# Tuning a minibinder against FliJ

The target is the flagellar protein FliJ.

Target sequence: MESRAGRLKRLIRLQKQIKGLHETRHAQHLTEAQKARQDAAELLDSLNRASPMPGLFPDIYNRRIGAAVAREEHEKVLAQEEAKLVAAATARTKRVEEAWREAAQLEEREEEEKARLEIIERSLGTPK

Starting binder sequence: VSELVDPDLLSPEERVEYDAEAHRRLTAMEALAADIQANGVNRGQRLALLSRMMDAYWARPGP

Predicted complex (target, then binder):
């Protein structure tokens, strides 16, 4: 049967895996937000240059800039949600680590008591 | 919402049930985590489920 400390150690390992998955997703959303910001900047540069094409189709360029800005904001919101989940996983890990330390300490005391009793039993059980 | 149950407050019979339920929940979470890493389908949805299971890990067995 797995000890309580052993189960808690597995749980800590699992919570660190969950935290890592959320950290990866957080970074991915930040990368997508930066991409959308760059897209908006490139469209704005195109519109500001003296060029016939933007002057003929300003509604299309304005719509694409608006979409890129909206996408940047959307990805930032998703990144913030992942950051909250990273913090939650971190807090959860700390709580379980505390429980694990208590369980491991109790197991150590129990092993020391068992070893002490075995020494006494050997002393008493010696044949005369 | 989720709190760690203090096993020192449990009777021997309750402790057996607690250990069995803890084992079942941990095994299920480990299987889901392995599946999420091996398979990208609905990864966000399955990760949210795993996070909810983790929040509920120490909760008393429900209906």
């Amino acid at each position: 049967m797995e000890s309580r400390a052993g189960r808690l150690k597995r749980l800590i390992r699992l919570q660190k895996q969950i935290k890592g998955l959320h950290e990866t997703r957080h970074a991915q959303h930040l990368t997508e937000a930066q991409k959308a910001r760059q897209d908006a900047a490139e469209l704005l540069d195109s519109l500001n240059r003296a060029s016939p094409m933007p002057g003929l189709f300003p509604d299309i360029y304005n719509r694409r800039i608006g979409a890129a800005v909206a996408r940047e904001e959307h990805e930032k919101v998703l990144a913030q949600e992942e950051a909250k989940l990273v913090a939650a996983a971190t807090a959860r890990t700390k709580r379980v680590e505390e429980a694990w330390r208590e369980a491991a300490q109790l197991e150590e005391r129990e092993e020391e008591e068992k070893a002490r009793l075995e020494i006494i039993e050997r002393s008493l059980g010696t044949p005369k | 919402v989720s709190e760690l149950v203090d096993p020192d407050l449990l009777s021997p019979e309750e402790r057996v049930e607690y250990d069995a339920e803890a084992h079942r929940r941990l095994t299920a979470m480990e299987a889901l985590a392995a599946d999420i890493q091996a398979n990208g389908v609905n990864r966000g949805q399955r990760l949210a489920l795993l996070s909810r299971m983790m929040d509920a890990y120490w909760a008393r067995p429900g209906p």

Nothing here has been measured in a lab: all structures and effects on binding are computed predictions.

## Along the two binder helices

The first design pairs L26Y with Q37P in binder helix 1. L26 rests against target R7, R10 and L11, while Q37 grazes target Q17. One would expect this variant to bind far more weakly than the starting binder.

It cannot be placed reliably on the target. Tyrosine may crowd the interface and proline may disrupt the helix, but their effects cannot be separated. The starting binder remains the template, the design on which new mutations are made.

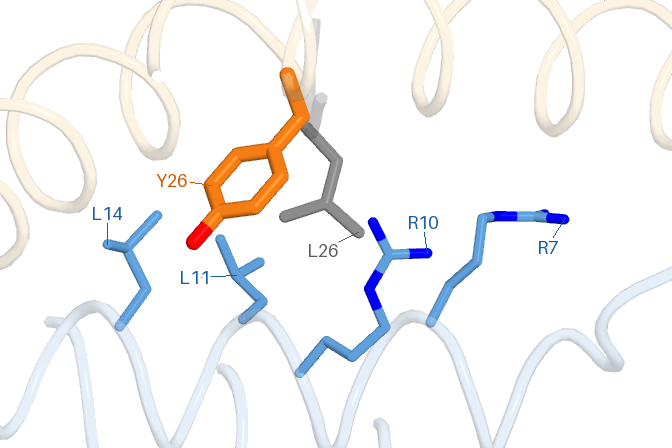
L26Y laid onto the template's pose, with the old side chain in gray, the new one in orange, and target R7, R10, L11 and L14 in blue. Only one of the repeated predictions is pictured each time, with dashes for its possible hydrogen bonds; the text follows the consensus of the predictions, so the two can differ.

In helix 2, S51Y comes with Y57L. Binder S51 lightly brushes target I18, H22 and R92, and Y57 leans on target L11. As far as predicted binding goes, the pair is about neutral, and neither is kept.

Y51 lies against target I18 and R92 and hydrogen-bonds to H22, while L57 has no lasting contact. A gain at one site may offset a loss at the other.

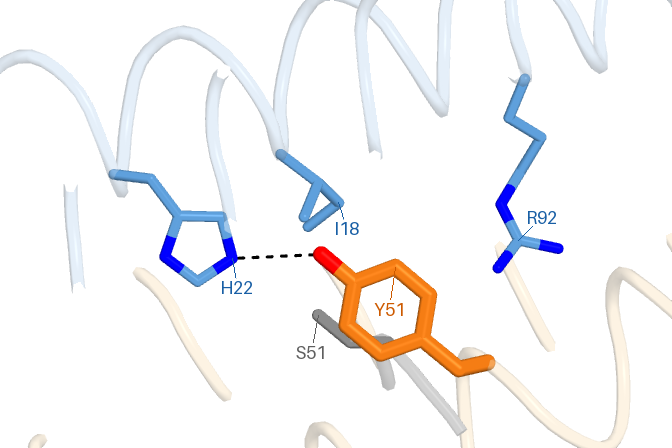
S51Y with target I18, H22 and R92.

T27D changes a helix 1 threonine that only just reaches target R10. The mutation is predicted to be binding-neutral, so the template stands.

D27 forms a salt bridge with that arginine. Binder E30 already pairs with it, which may leave little for another acid to add.

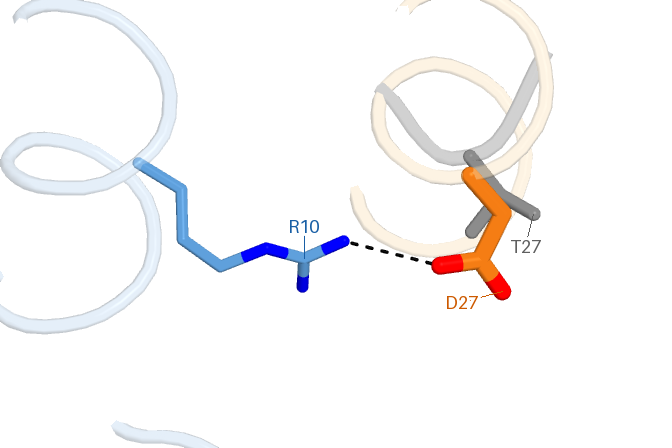
T27D beside target R10.

S51D returns to the helix 2 serine near target I18, H22 and R92. Relative to the template, it is predicted to favor complex formation, and this design becomes the new template.

D51 sits against target H22, hydrogen-bonds to it and forms a salt bridge with target R92. Elsewhere, binder I36 settles onto target L21. Tyrosine also reached the histidine, so the negative charge may be what matters, although the accompanying Y57L blurs that comparison.

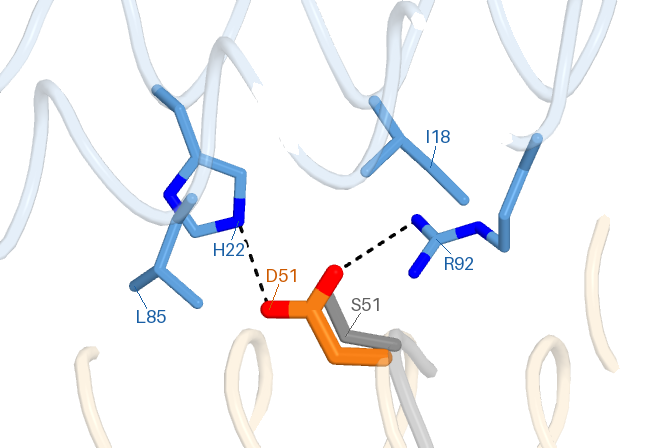
S51D among target I18, H22, L85 and R92.

## Facing target L21, H22 and R10

L47Y replaces a helix 2 leucine that lies across target L21 and H22. One would expect much weaker binding than with the template, and the mutation is dropped.

Y47 touches the same residues, but binder M29 loses target L14 and binder I36 loses target L21. The larger ring plausibly pushes helix 1 off those hydrophobic partners.

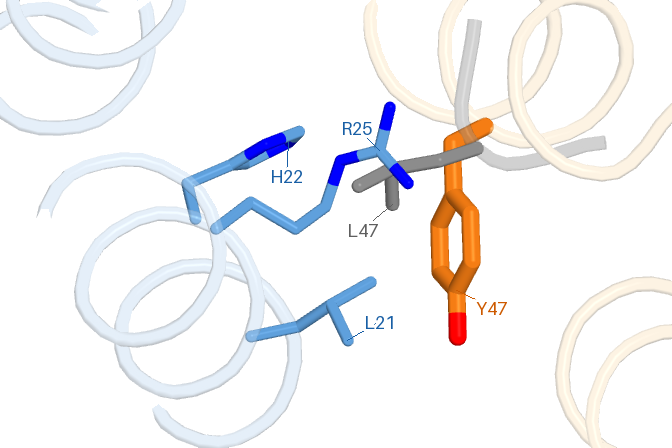
L47Y with target L21, H22 and R25.

E30A swaps alanine for the helix 1 glutamate that forms a salt bridge with target R10. For predicted binding, this is highly detrimental, so E30 stays.

No dependable bound arrangement emerges. Alanine cannot pair with arginine, which suggests that this salt bridge helps hold the binder in position.

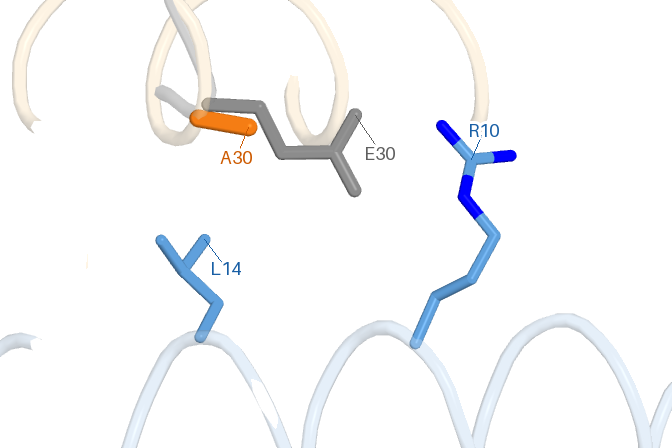
E30A laid onto the template's pose, with target R10 and L14.

L47P puts proline in place of the binder leucine that contacts target L21 and H22. It is predicted to hinder binding severely and is discarded.

The binder's position becomes uncertain. Proline lacks the backbone NH that a helix uses for hydrogen bonding, so it may distort helix 2 as well as shrink the hydrophobic contact.

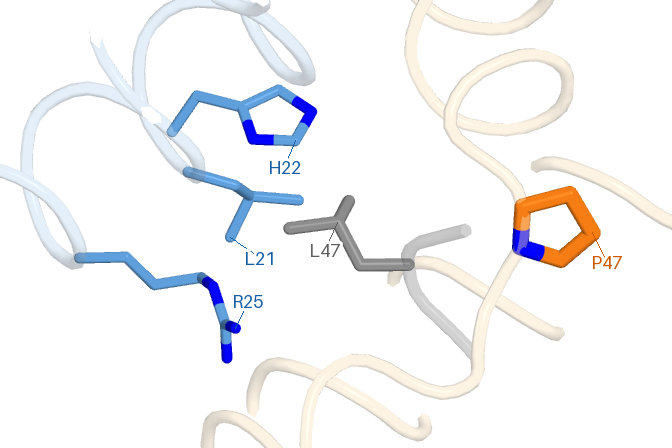
L47P laid onto the template's pose, with target L21, H22 and R25.

L47Q offers glutamine at the same spot, opposite target L21 and H22. In the prediction, it strongly disfavors complex formation, and the template keeps L47.

Q47 contacts target H22 and R25 and hydrogen-bonds to the arginine, but gives up L21. Together, the substitutions here suggest a need for a helix-friendly, nonpolar side chain of about leucine's size.

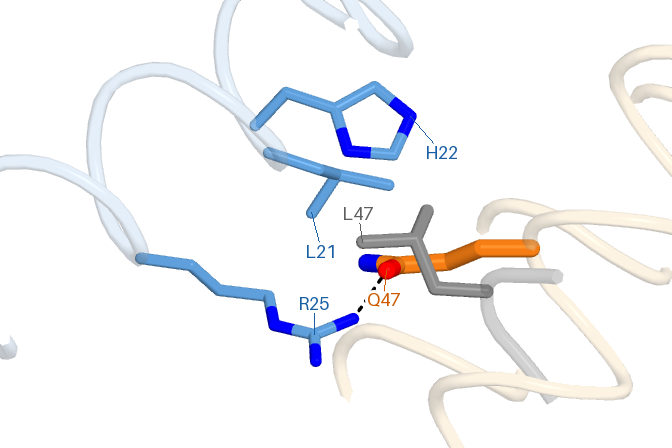
L47Q with target L21, H22 and R25.

L26R changes the helix 1 leucine nestled against target R7, R10 and L11. One would expect this variant to bind far more weakly, and it is set aside.

The binder adopts a different pose, in which R26 has no stable partner on the target. A likely cause is the exchange of a nonpolar contact for a positive charge beside the target's arginines.

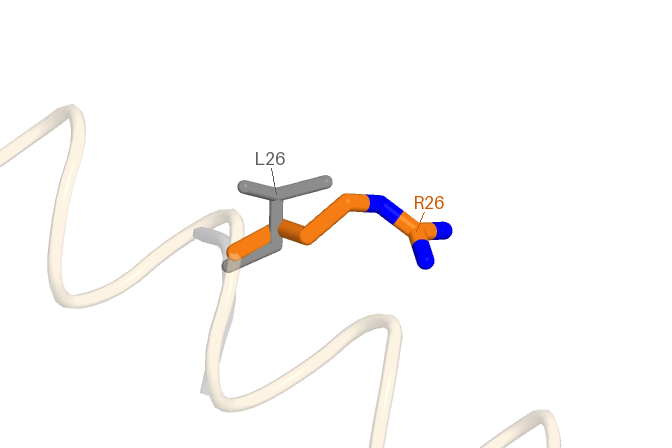
L26R, with the old binder laid onto the new pose.

## The edges of the interface

L9A and Q37E come together. Binder L9 is in a loop with no regular target contact, while Q37 in helix 1 skims target Q17 and L21. As far as predicted binding goes, the pair is beneficial, and both join the template.

E37 now rests against target Q17 and hydrogen-bonds to it, while A9 stays out of contact. That interaction may contribute, but neither mutation is tried alone, so the credit belongs to the pair.

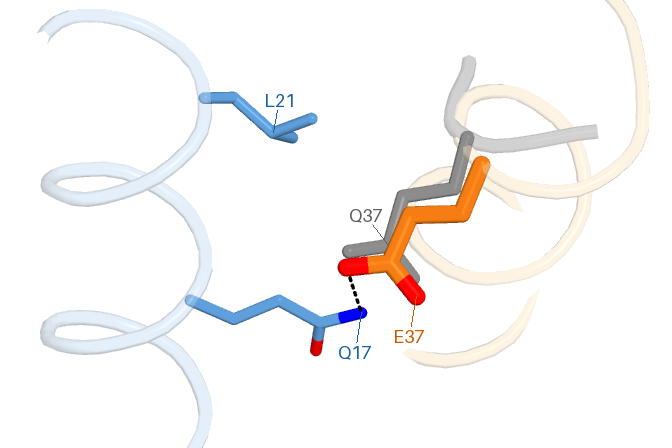
Q37E with target Q17 and L21.

P61F alters the end of binder helix 2, where the proline makes no sustained contact with the target. It is predicted to help binding and is carried forward.

F61 makes no sustained contact either, but the interface shifts. Binder H23 gains a hydrogen bond to target R10, binder W58 meets target R95, and binder P63 gains a backbone hydrogen bond with target R4. Meanwhile, binder P7 leaves target R4, binder M54 leaves target R92, and binder E37 loses its hydrogen bond to target Q17. The effect looks indirect, perhaps because removing proline lets the binder's tail rearrange.

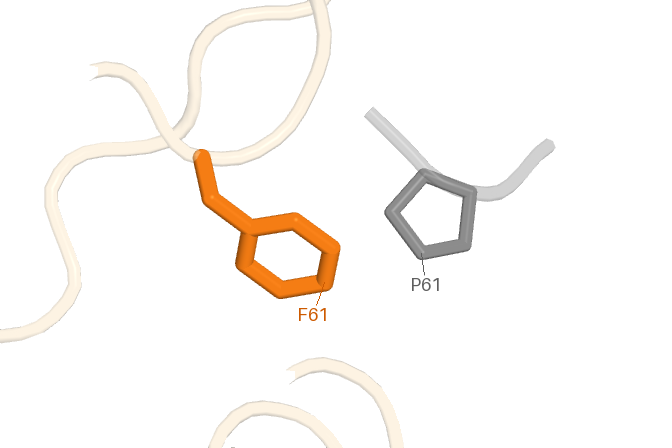
P61F, with the old binder laid onto the new pose.

E37K reverses the charge of a helix 1 residue that now only grazes target Q17 and L21. Modelled complex formation seems essentially unaffected, and E37 stays.

K37 just reaches target L21. Binder V41 picks up target L21, T24 and R25, while binder A22 loses target R7. In this template, the charge at position 37 appears to matter little.

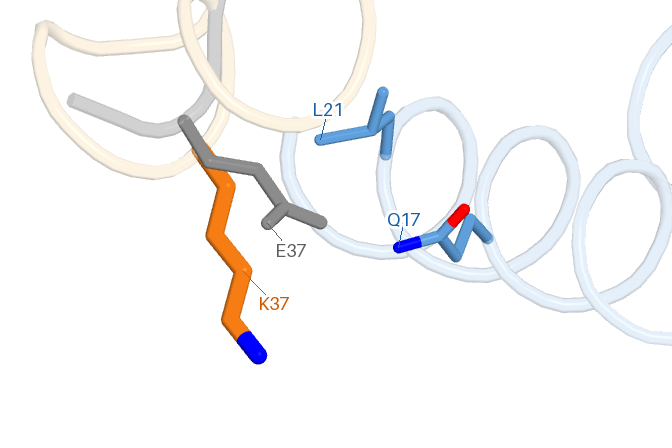
E37K with target Q17 and L21.

## Helix 1 beside target R7 and R10

H23Y and T27Q replace binder residues that each hydrogen-bond to target R10. One would expect this variant to bind about as tightly as the template, which is unchanged.

Y23 lies against the arginine and Q27 brushes it, while binder A22 and L26 lose touch with target R7 and R10, respectively. The original hydrogen bonds seem dispensable, or the tyrosine's contact makes up for them.

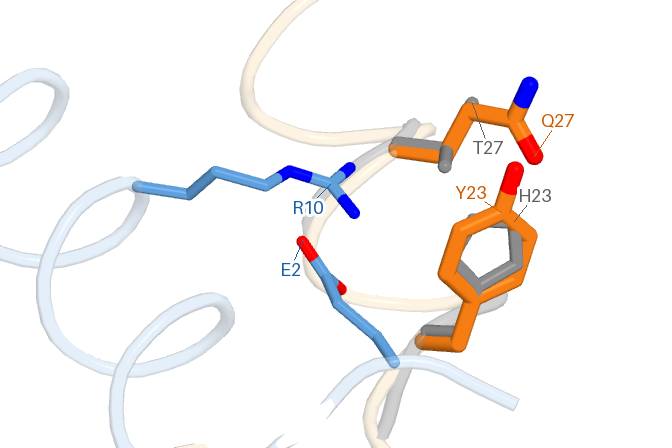
H23Y and T27Q with target E2 and R10.

A22V enlarges the binder alanine that sits against target R7. In terms of predicted binding, it is neutral and is not adopted.

V22 keeps the same contact. There is apparently room for a larger side chain, with little reward for filling it.

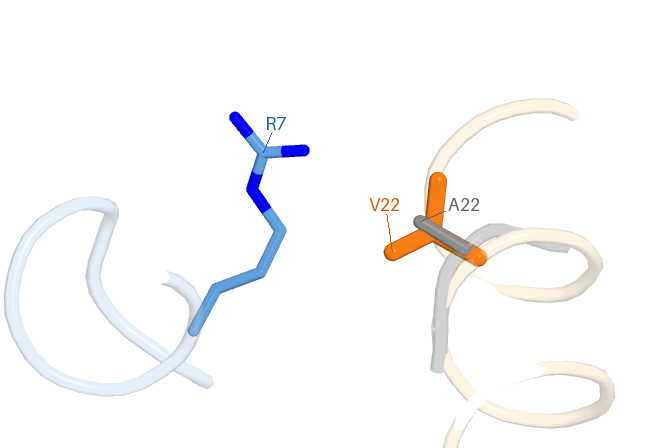
A22V beside target R7.

D19K puts lysine where a binder aspartate forms a salt bridge with target R7. The computed effect on binding is negligible, and D19 remains.

K19 contacts target M1 instead. Target R7 loses binder A22 but gains hydrogen bonds with binder Y57 and, through the backbone, P63. These new partners may compensate for the missing salt bridge.

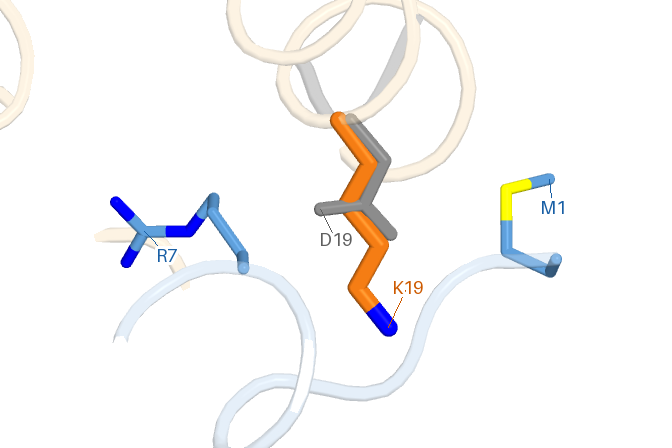
D19K with target M1 and R7.

## Helix 2 beside target Q15 and I18

M54D introduces an acid where binder methionine spreads over target L11, L14, Q15 and I18. It is predicted to leave complex formation roughly as it is, and the template retains M54.

D54 loses the target leucines but keeps I18, hydrogen-bonds to Q15 and forms a salt bridge with R92. Trading hydrophobic contact for a charge is often costly, but here the nearby polar partners probably balance the loss.

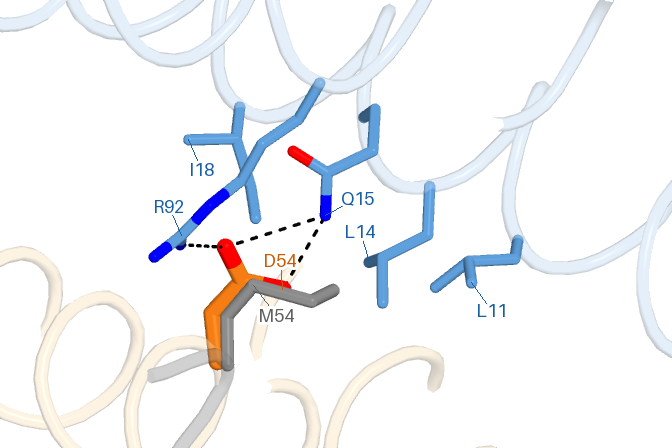
M54D among target L11, L14, Q15, I18 and R92.

## The early turns of helix 1

E17A trims a binder glutamate that has no consistent target contact. One would expect binding to be about as tight as before, and the mutation is not kept.

A17 also stays clear of the target, as fits a position outside the interface.

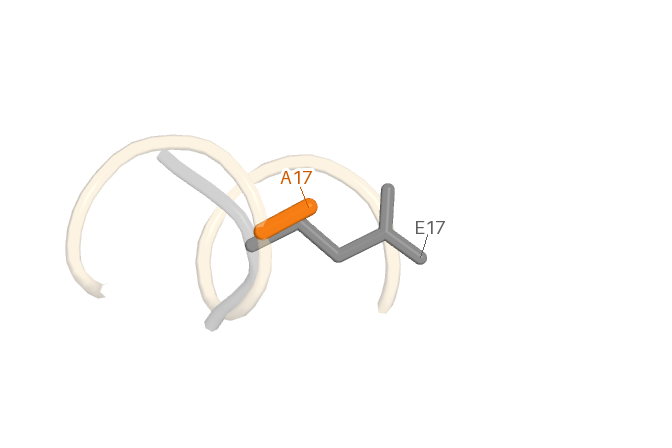
E17A in the binder.

A22I is combined with H23D. Binder A22 touches target R7, and H23 hydrogen-bonds to target R10. As far as modelled binding goes, the pair is neutral, so the template stands.

I22 still touches target R7, and D23 forms a salt bridge with target R10 but sits near the like-charged target E2. Binder E30, E37 and V41 gain contacts, while binder L26 loses target R7. Attraction and repulsion may roughly cancel.

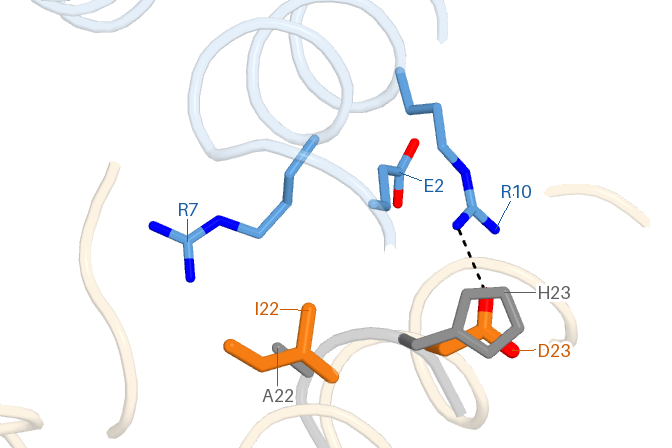
A22I and H23D with target E2, R7 and R10.

## What FliJ wants from a binder

The best design carries L9A, Q37E, S51D and P61F. It is predicted to bind far better than the starting binder, with a confidently modelled interface.

Final binder sequence: VSELVDPDALSPEERVEYDAEAHRRLTAMEALAADIEANGVNRGQRLALLDRMMDAYWARFGP

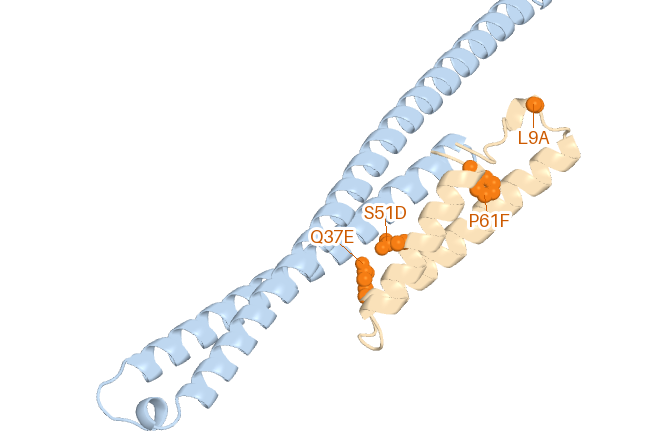
The final complex, with the target in pale blue, the binder in pale orange and side chains that differ from the start as orange spheres.

The predictions favor a nonpolar face laid along target L11, L14, I18 and L21, supplied by binder M29, I36, L47, L50, M54, Y57 and W58. Leucine is preferred at binder 47 over tyrosine, proline or glutamine, and at nearby 26 over arginine. Position 54 tolerates aspartate, while the rest of this face is not tested individually.

They also favor acids at particular spots: binder E30 opposite target R10, and D51 near target H22 and R92. In the final complex, D51 keeps its hydrogen bond to the histidine, while binder D55 pairs with R92. Salt bridges are not all alike, since adding one at binder 27 or removing one at 19 changes little.

Binder positions 17, 22, 23 and 37 also accept some variation, and phenylalanine is favored over proline at 61 despite having no steady contact. The changes to avoid, by these predictions, are removing the acid at 30, placing a positive charge at 26, and putting a bulky, polar or helix-breaking residue at 47.